# Reading a nanobody interface, one replacement at a time

The target is a protein from Campylobacterales annotated as an excinuclease ATPase subunit, and the sequence here may be just one domain of it. The binder is a nanobody (VHH) of 116 residues.

Target sequence: MKKLVLAIFIAFGFTNLSAKDKILYLPISDVLNSKEAKEALDPNIKLSFGSGTKANIIAKNLQANKKTNSVNKSDEEACKWVLLSALKTFQDRAVKEGGTKVVNLTGYFKKQPYDSKDKFQCAVGSIMAGVTLRGDIAK

Starting nanobody: QLQLVESGGGLVQAGGSLRLSCTASGSVDNAGWFRQGPGKEREFVAFIIWSRGTTMYADSVKGRFTISRDNAKNTLYLQMNSLKSEDTAVYYCAAQAQGLDDDFVWGKGTRVTVSS

Predicted complex (target, then binder):
Amino acid sequence: MKKLVLAIFIAFGFTNLSAKDKILYLPISDVLNSKEAKEALDPNIKLSFGSGTKANIIAKNLQANKKTNSVNKSDEEACKWVLLSALKTFQDRAVKEGGTKVVNLTGYFKKQPYDSKDKFQCAVGSIMAGVTLRGDIAK
Amino acid sequence: QLQLVESGGGLVQAGGSLRLSCTASGSVDNAGWFRQGPGKEREFVAFIIWSRGTTMYADSVKGRFTISRDNAKNTLYLQMNSLKSEDTAVYYCAAQAQGLDDDFVWGKGTRVTVSS
């Protein structure tokens, strides 16, 4: 689903452009294996996507909602940076709580759960891209 | 909730310079400047990933505008040089607070008018 195709199918009577809010589903591994992840993320705080992880939960149902600009970069690049921002925020909270893991990471765009071990949601608008994650801190 | 106050807008001749400031009520994560010209949609100008200092610019301002930050003052800056009439707009600061449960918030804007 390309942003141009989505723009074609959306609403007459609005000031719609070819770029509108759309939801991308991107591989988590592409972000976590990137050079940028090595620079941004704390290697001592483990990250696990998908529900059902058994762990000693010490803080539950936390949420990060991060955004970045979407102009002058590909949708994939914007979404990479904003996912890293959200994950780093969870890692910083884990350190503050005395945890070693962030588990049960799931998408929560517009309060709708997205439970995946291999993909993340990224909402891309005309000038901003965003990721909303929920997750738990564990030991 | 994070609050943002812009300042530094005004009337300037083409070729001139202005410095915009955006003071935040608390610690900032990702932040940037956007603008809306008369009859136009709001557009991206510059962005900074606060923790890394990584900066990004719209092509129309690259080389002329510089985004920067001062952590001690919780203040975001936009240095605008070589101003053109096309730069006339209301300039908005936008930012997220550090931490979880942070909303992305917008300032009220500061007007920049570039006369020829």
């Amino acid at each position: 689903m390309k942003k141009l195709v989505l723009a074609i199918f959306i609403a007459f009577g609005f000031t719609n452009l070819s770029a509108k809010d759309k939801i991308l589903y991107l591989p988590i591994s592409d972000v976590l294996n990137s050079k940028e992840a090595k620079e941004a993320l704390d290697p001592n705080i483990k990250l696990s996507f998908g529900s059902g992880t058994k762990a000693n939960i010490i803080a539950k149902n936390l949420q990060a909602n991060k955004k970045t600009n979407s102009v002058n970069k590909s949708d994939e690049e914007a979404c990479k940076w904003v996912l890293l921002s959200a994950l780093k925020t969870f890692q910083d909270r884990a350190v503050k709580e005395g945890g070693t893991k962030v588990v049960n990471l799931t998408g929560y765009f517009k309060k709708q759960p997205y439970d995946s071990k291999d993909k993340f949601q990224c909402a891309v608008g005309s000038i901003m891209a965003g990721v909303t994650l929920r997750g738990d801190i564990a030991k | 909730q994070l609050q943002l106050v812009e300042s530094g807008g005004g009337l300037v001749q083409a070729g001139g310079s202005l410095r915009l400031s955006c003071t935040a009520s608390g610690s900032v994560d990702n932040a940037g400047w956007f603008r809306q010209g008369p009859g136009k949609e709001r557009e991206f100008v510059a962005f900074i990933i606060w923790s890394r200092g990584t900066t990004m610019y719209a092509d129309s301002v690259k080389g002329r505008f510089t985004i920067s930050r001062d952590n001690a003052k919780n203040t975001l800056y936009l240095q605008m040089n070589s101003l053109k009439s096309e730069d006339t707009a209301v300039y908005y600061c936008a930012a997220q607070a550090q931490g979880l449960d942070d909303d992305f918030v917008w300032g009220k804007g500061t007007r920049v008018t570039v006369s020829s």

Residues are numbered sequentially along each chain, not by an antibody numbering scheme. The site on the target includes a strand running from Leu62 to Asn69, the loop that follows it, a helical face from Trp81 to Arg93 with Ala40 nearby, and a hydrophobic patch at Ile127 and Met128.

All structures and binding effects described here are computed, not measured. Each round makes one replacement in the reference, meaning the best design so far, and compares the variant with it.

## Round 1: Leu100Asn

Q: Is the Leu100Asn variant predicted to bind the target less well than the reference?

A: Yes, less well. The binder's Leu100 nestles between target strand residues Leu62, Gln63 and Ala64 and helix residues Thr89, Phe90 and Arg93. The variant cannot be placed reliably, so its contacts are unknown, but a polar amide probably suits this partly hydrophobic pocket poorly. Leucine stays.

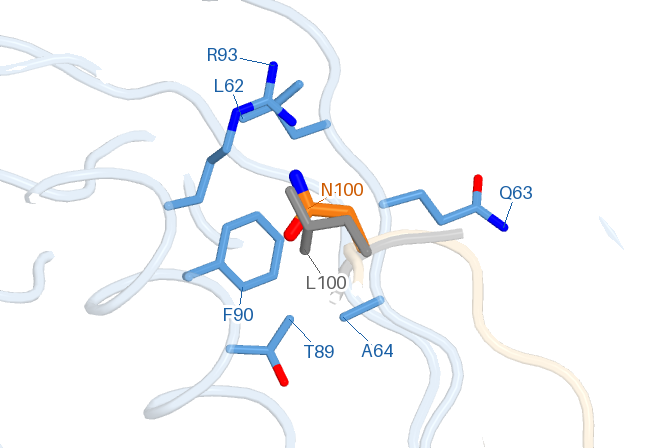
Leu100Asn, with the old side chain in gray, the new one in orange, and target Leu62, Gln63, Ala64, Thr89, Phe90 and Arg93 in blue. The close-ups each come from a single predicted structure, whose polar contacts are dashed; the text counts only contacts that most of the models share.

## Round 2: Asp102Ser

Q: What is the expected affinity change for the Asp102Ser variant?

A: An increase. Aspartate only grazes target Asn65, while serine brushes both Asn65 and Lys66. Elsewhere, binder Trp106 gains a contact with target Ile127. A small neutral side chain may sit more easily beside the strand, though such light contacts do not settle the cause. Ser102 joins the reference.

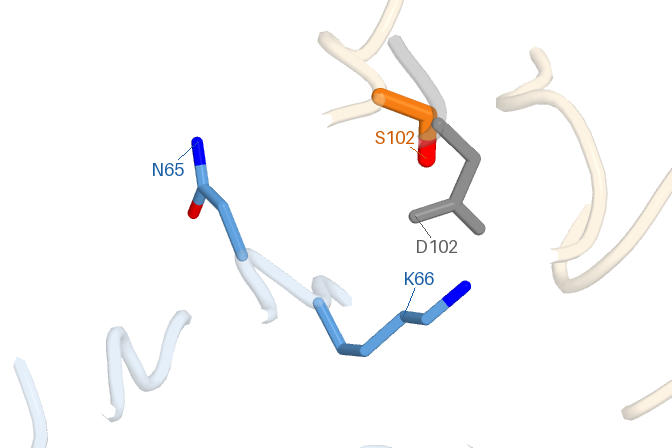
Asp102Ser beside target Asn65 and Lys66.

## Round 3: Phe104Met

Q: How does predicted affinity change with Phe104Met?

A: It rises. Both side chains lie against target Lys67 and Met128. Binder Trp106 now also reaches Met128, while binder Arg52 loses its contact with target Ala40. Flexible methionine may fit this surface better than a rigid ring while remaining hydrophobic. Met104 is carried forward.

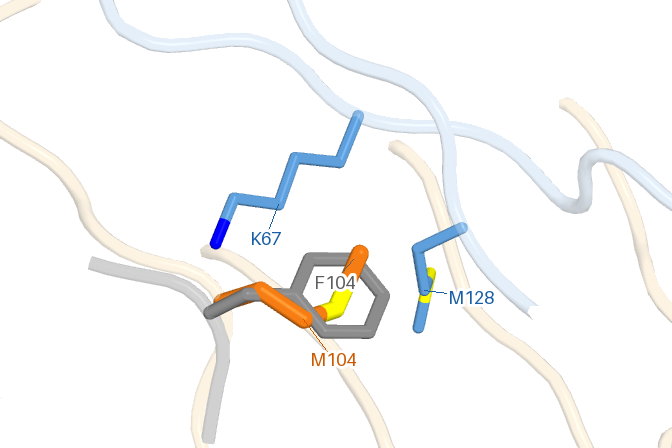
Phe104Met with target Lys67 and Met128.

## Round 4: Arg52Gln

Q: Is the Arg52Gln variant expected to bind less well than the reference?

A: No, it is predicted to bind better. In the reference, arginine forms a salt bridge with target Glu39. Glutamine gives that up and rests on target Ala40 and Trp81, which suggests that close packing is worth more here than a charge pair. The reference takes on Gln52.

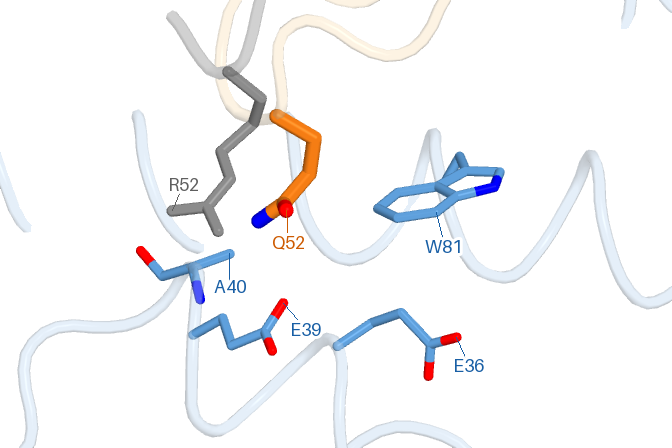
Arg52Gln among target Glu36, Glu39, Ala40 and Trp81.

## Round 5: Asn30Tyr

Q: What change in affinity is expected for the Asn30Tyr variant?

A: A large decrease. Asparagine hydrogen-bonds to the backbone of target Lys67 and to Ser85, linking strand and helix. No dependable bound arrangement emerges for the variant. Tyrosine is probably too bulky for this space and unable to reproduce the amide's bonds. Asn30 remains.

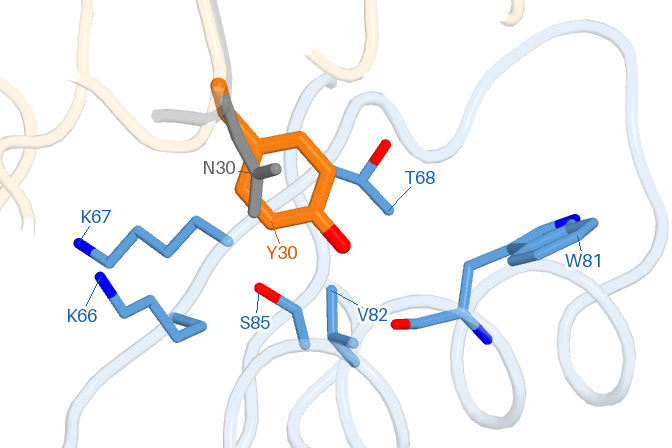
Asn30Tyr laid onto the earlier design's pose, with target Lys66, Lys67, Thr68, Trp81, Val82 and Ser85.

## Round 6: Ile49Val

Q: What happens to predicted affinity with Ile49Val?

A: It holds steady. In the current reference, isoleucine makes only glancing contact with target Thr68, and valine does the same. Both are branched and hydrophobic, and the extra carbon seems to contribute little. The reference keeps Ile49.

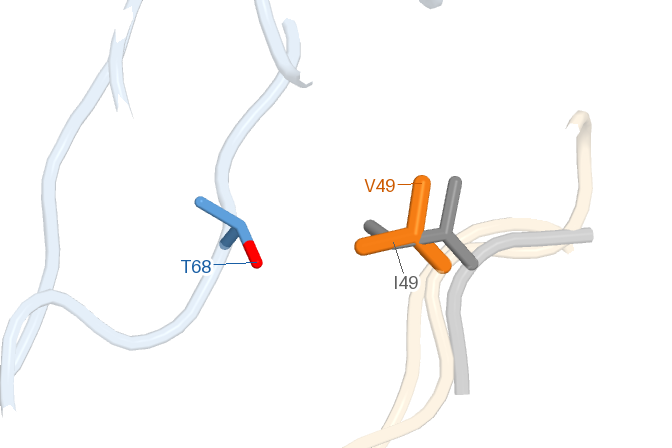
Ile49Val next to target Thr68.

## Round 7: Asn30Phe

Q: Is the Asn30Phe variant modelled as binding less well than the reference?

A: Yes, far less well. Phenylalanine's side chain cannot make asparagine's hydrogen bonds to target Ser85 and the Lys67 backbone, and the variant's placement is uncertain. Together with the tyrosine result, this points to a tight polar site that excludes aromatic rings. Asn30 is retained.

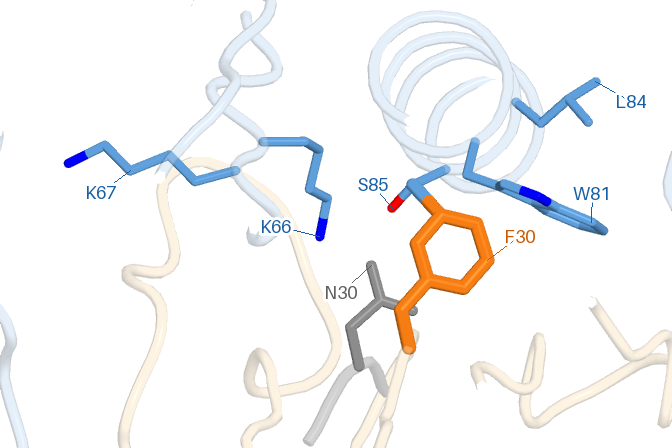
Asn30Phe with target Lys66, Lys67, Trp81, Leu84 and Ser85.

## Round 8: Gly99Gln

Q: What is the expected affinity change for the Gly99Gln variant?

A: A decrease. The glycine backbone hydrogen-bonds to target Lys66, whereas glutamine merely skims Lys66 and Thr89. Binder Ser102 also loses the hydrogen bond it makes to Lys66 in the reference, and a new one from binder Asp103 to target Asn65 apparently fails to compensate. Glycine may permit a loop shape that a side chain disturbs, and it stays.

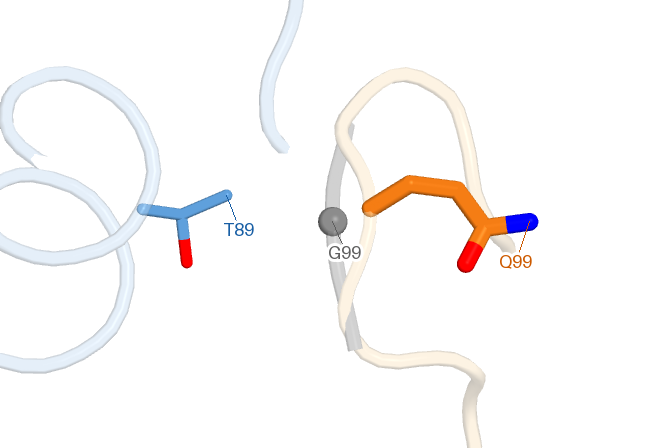
Gly99Gln near target Thr89.

## Round 9: Ala94Met

Q: How does predicted affinity respond to Ala94Met?

A: It falls sharply. Alanine hardly reaches target Met128. Methionine presses against it, but binder Trp106 loses its own contact with that residue. The longer side chain may crowd its neighbours or strain the nanobody's framework, so a new contact need not be a net gain. Ala94 is kept.

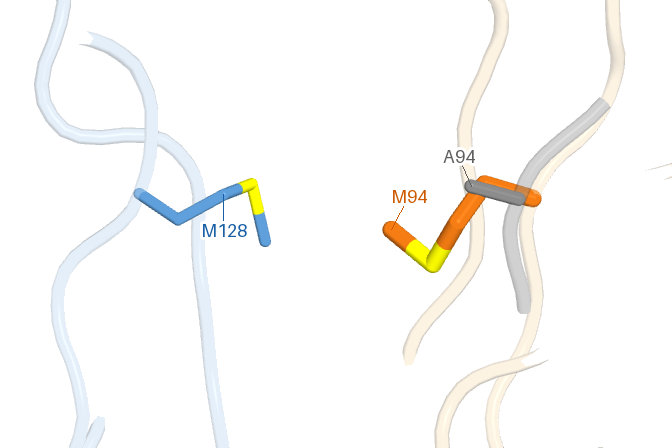
Ala94Met beside target Met128.

## Round 10: Asp103Ala

Q: Is the Asp103Ala variant predicted to bind less well than the reference?

A: No, about as well. Aspartate has only marginal contact with target Asn65, and alanine has no persistent contact with the target. The carboxylate therefore seems dispensable. With nothing gained, Asp103 stays in the reference.

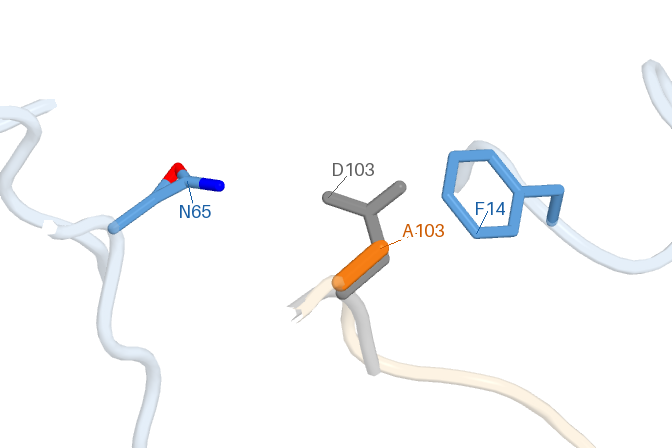
Asp103Ala with target Phe14 and Asn65.

## Round 11: Gln52Met

Q: What change in affinity is expected for the Gln52Met variant?

A: An increase. Methionine keeps glutamine's contacts with target Ala40 and Trp81 and extends along the helix to Leu84, Ser85 and Lys88. Target Lys66 loses a salt bridge with binder Asp29 and a hydrogen bond to the backbone of binder Ala97, but burying more nonpolar surface plausibly outweighs those losses. Met52 enters the reference.

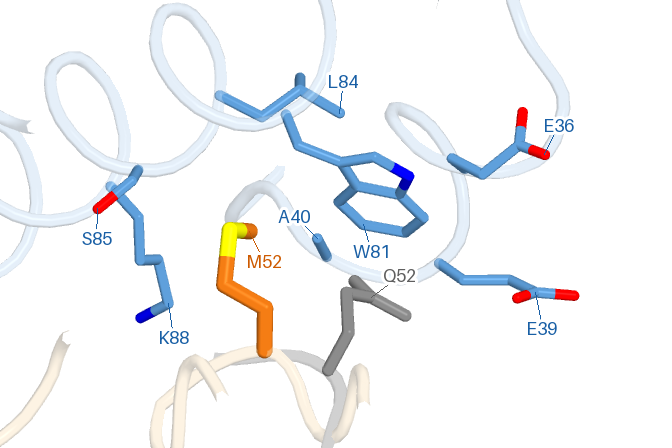
Gln52Met among target Glu36, Glu39, Ala40, Trp81, Leu84, Ser85 and Lys88.

## Round 12: Gln96Val

Q: How does predicted affinity change with Gln96Val?

A: It drops steeply. Glutamine hydrogen-bonds to the target backbone at Asn65 and Lys67 and lies against Lys66. Valine, short and nonpolar, scarcely reaches them. Binder Asp29 and Ala97 regain their bonds to Lys66, but binder Arg42 and Trp106 lose their contacts with target Ile127 and Met128, respectively. The missing amide is the likeliest cause, and Gln96 remains.

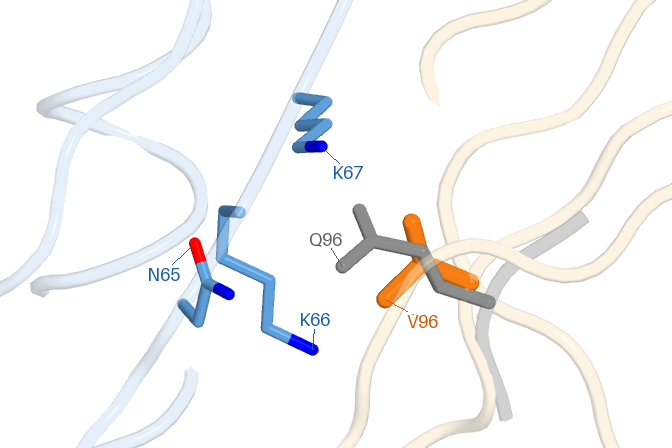
Gln96Val facing target Asn65, Lys66 and Lys67.

## Round 13: Met104Thr

Q: Is the Met104Thr variant expected to bind less well than the reference?

A: Yes, less well. Methionine sits snugly against target Lys67 and Met128, while threonine only brushes them, and binder Trp106 loses its contact with Met128. Threonine is probably too short and polar to cover this patch. The reference keeps Met104.

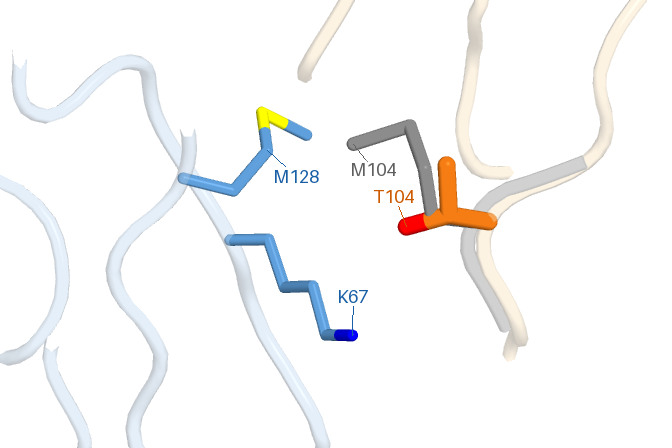
Met104Thr with target Lys67 and Met128.

## Round 14: Thr54Glu

Q: What is the expected affinity change for the Thr54Glu variant?

A: None to speak of. Both side chains rest on target Trp81, and glutamate adds a salt bridge with target Lys73. Surface charge pairs often repay little more than the cost of displacing water and restraining flexible side chains, which may be the case here. Thr54 stays.

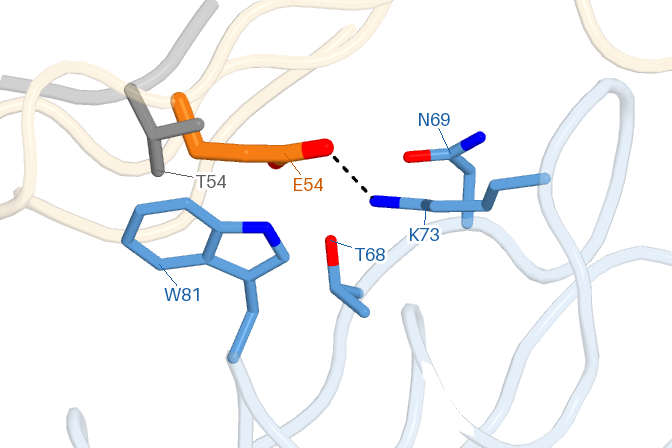
Thr54Glu near target Thr68, Asn69, Lys73 and Trp81.

## Round 15: Phe47Leu

Q: What happens to predicted affinity with Phe47Leu?

A: It falls. The ring spans target Lys67, Thr68 and Asn69, but leucine covers only Thr68, and the backbone of binder Tyr57 loses its hydrogen bond to target Asn72. Binder Asp29 pairs with target Lys66 and binder Met56 meets target Trp81, yet broad coverage of the strand seems to matter more. Phe47 is retained.

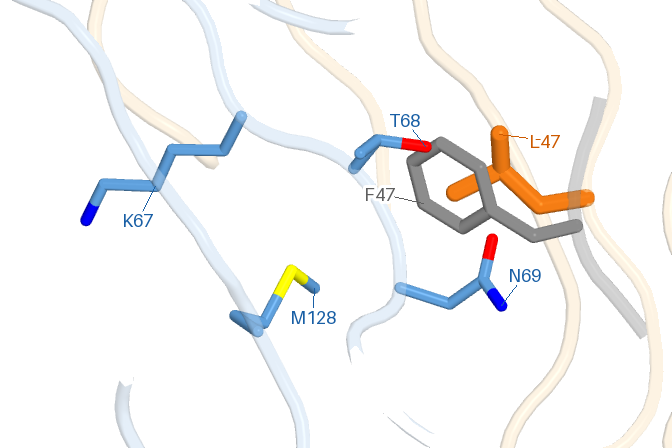
Phe47Leu with target Lys67, Thr68, Asn69 and Met128.

## Round 16: Asp103Gly

Q: Is the Asp103Gly variant modelled as binding less well than the reference?

A: Yes, less well. Glycine gives up aspartate's faint contact with target Asn65, but alanine does so without penalty, so the contacts do not explain the result. Glycine's extra backbone freedom may make the loop costlier to hold in its bound shape. Asp103 remains.

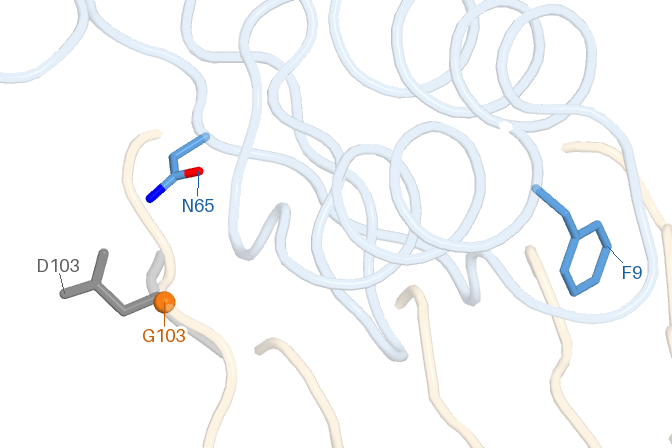
Asp103Gly with target Phe9 and Asn65.

## Round 17: Asp101Pro

Q: What change in affinity is expected for the Asp101Pro variant?

A: A decrease. Aspartate pairs with target Gln63 through a backbone-to-backbone hydrogen bond, while proline only grazes that residue. Binder Gly99, Leu100 and Trp106 also lose contacts with target Lys66, Gln63 and Met128, respectively. Proline has no backbone NH and restricts the chain's geometry, so it probably pulls the loop out of alignment with the strand. Asp101 is kept.

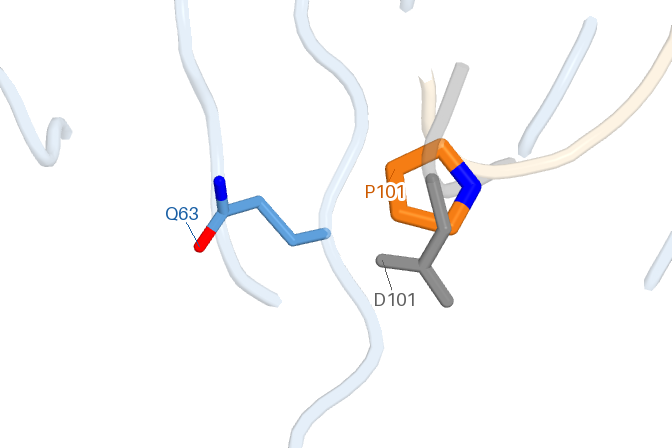
Asp101Pro beside target Gln63.

## Round 18: Met52Ser

Q: How does predicted affinity respond to Met52Ser?

A: It falls a long way. Serine still touches target Trp81 but loses methionine's contacts with Ala40, Leu84, Ser85 and Lys88. Binder Asp29 and Ala97 bond to target Lys66 again, without making up the difference. Taken with arginine and glutamine, this suggests that the position rewards length combined with a nonpolar surface. Met52 stays.

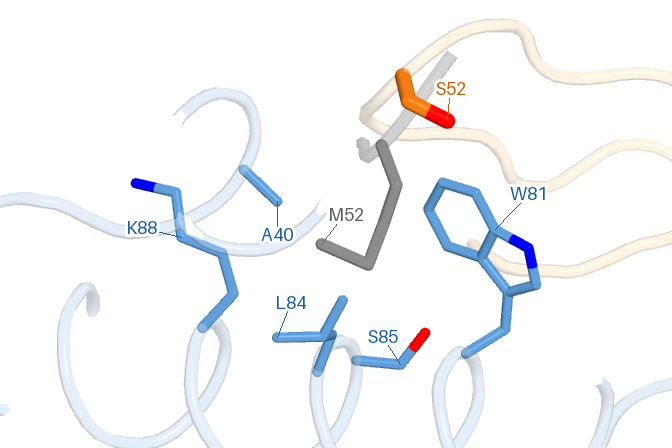
Met52Ser among target Ala40, Trp81, Leu84, Ser85 and Lys88.

## The best design in the series

The top-ranked design is the reference set in round 11. It differs from the start by Arg52Met (by way of glutamine), Asp102Ser and Phe104Met. Its predicted binding is far better than that of the starting nanobody, and its interface is modelled with confidence.

Final nanobody: QLQLVESGGGLVQAGGSLRLSCTASGSVDNAGWFRQGPGKEREFVAFIIWSMGTTMYADSVKGRFTISRDNAKNTLYLQMNSLKSEDTAVYYCAAQAQGLDSDMVWGKGTRVTVSS

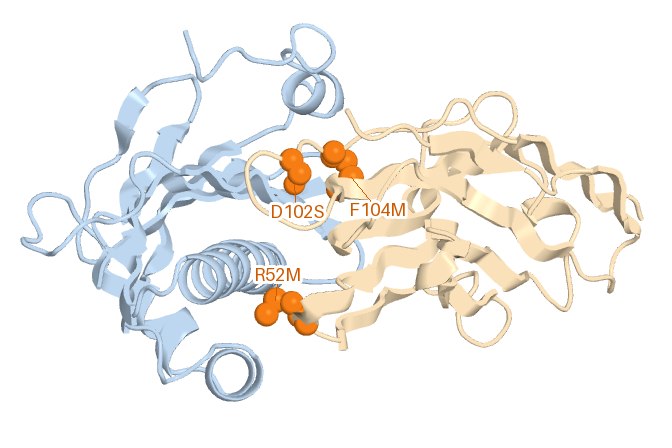
The whole final complex, with the target in pale blue, the binder in pale orange, and the side chains that differ from the start as orange spheres.

## What this target wants from a binder

Along the target's strand, the predictions favor well-placed hydrogen bonds. The amides of binder Asn30 and Gln96 engage the target backbone, while binder Gly99 and Asp101 bond through their own backbones. Small, polar serine is preferred to aspartate at binder position 102, and the broad ring of binder Phe47 is preferred to leucine.

On either side, they favor hydrophobic side chains that fit. Binder Met52 lies along the helix near target Trp81, binder Leu100 sits between strand and helix, and binder Met104 covers target Lys67 and Met128. Binder Phe34, Arg42 and Trp106 add packing around target Ile127 and Met128, and binder Phe44, Met56, Tyr57 and Asp59 meet the target from Asn69 to Lys73, though no round tests these supporting positions directly.

The predictions disfavor aromatic rings at binder position 30, added bulk at 94 or 99, short side chains at 52, 96 or 104, a polar replacement at 100, proline at 101 and glycine at 103. Valine at 49, glutamate at 54 and alanine at 103 are tolerated but bring no expected gain.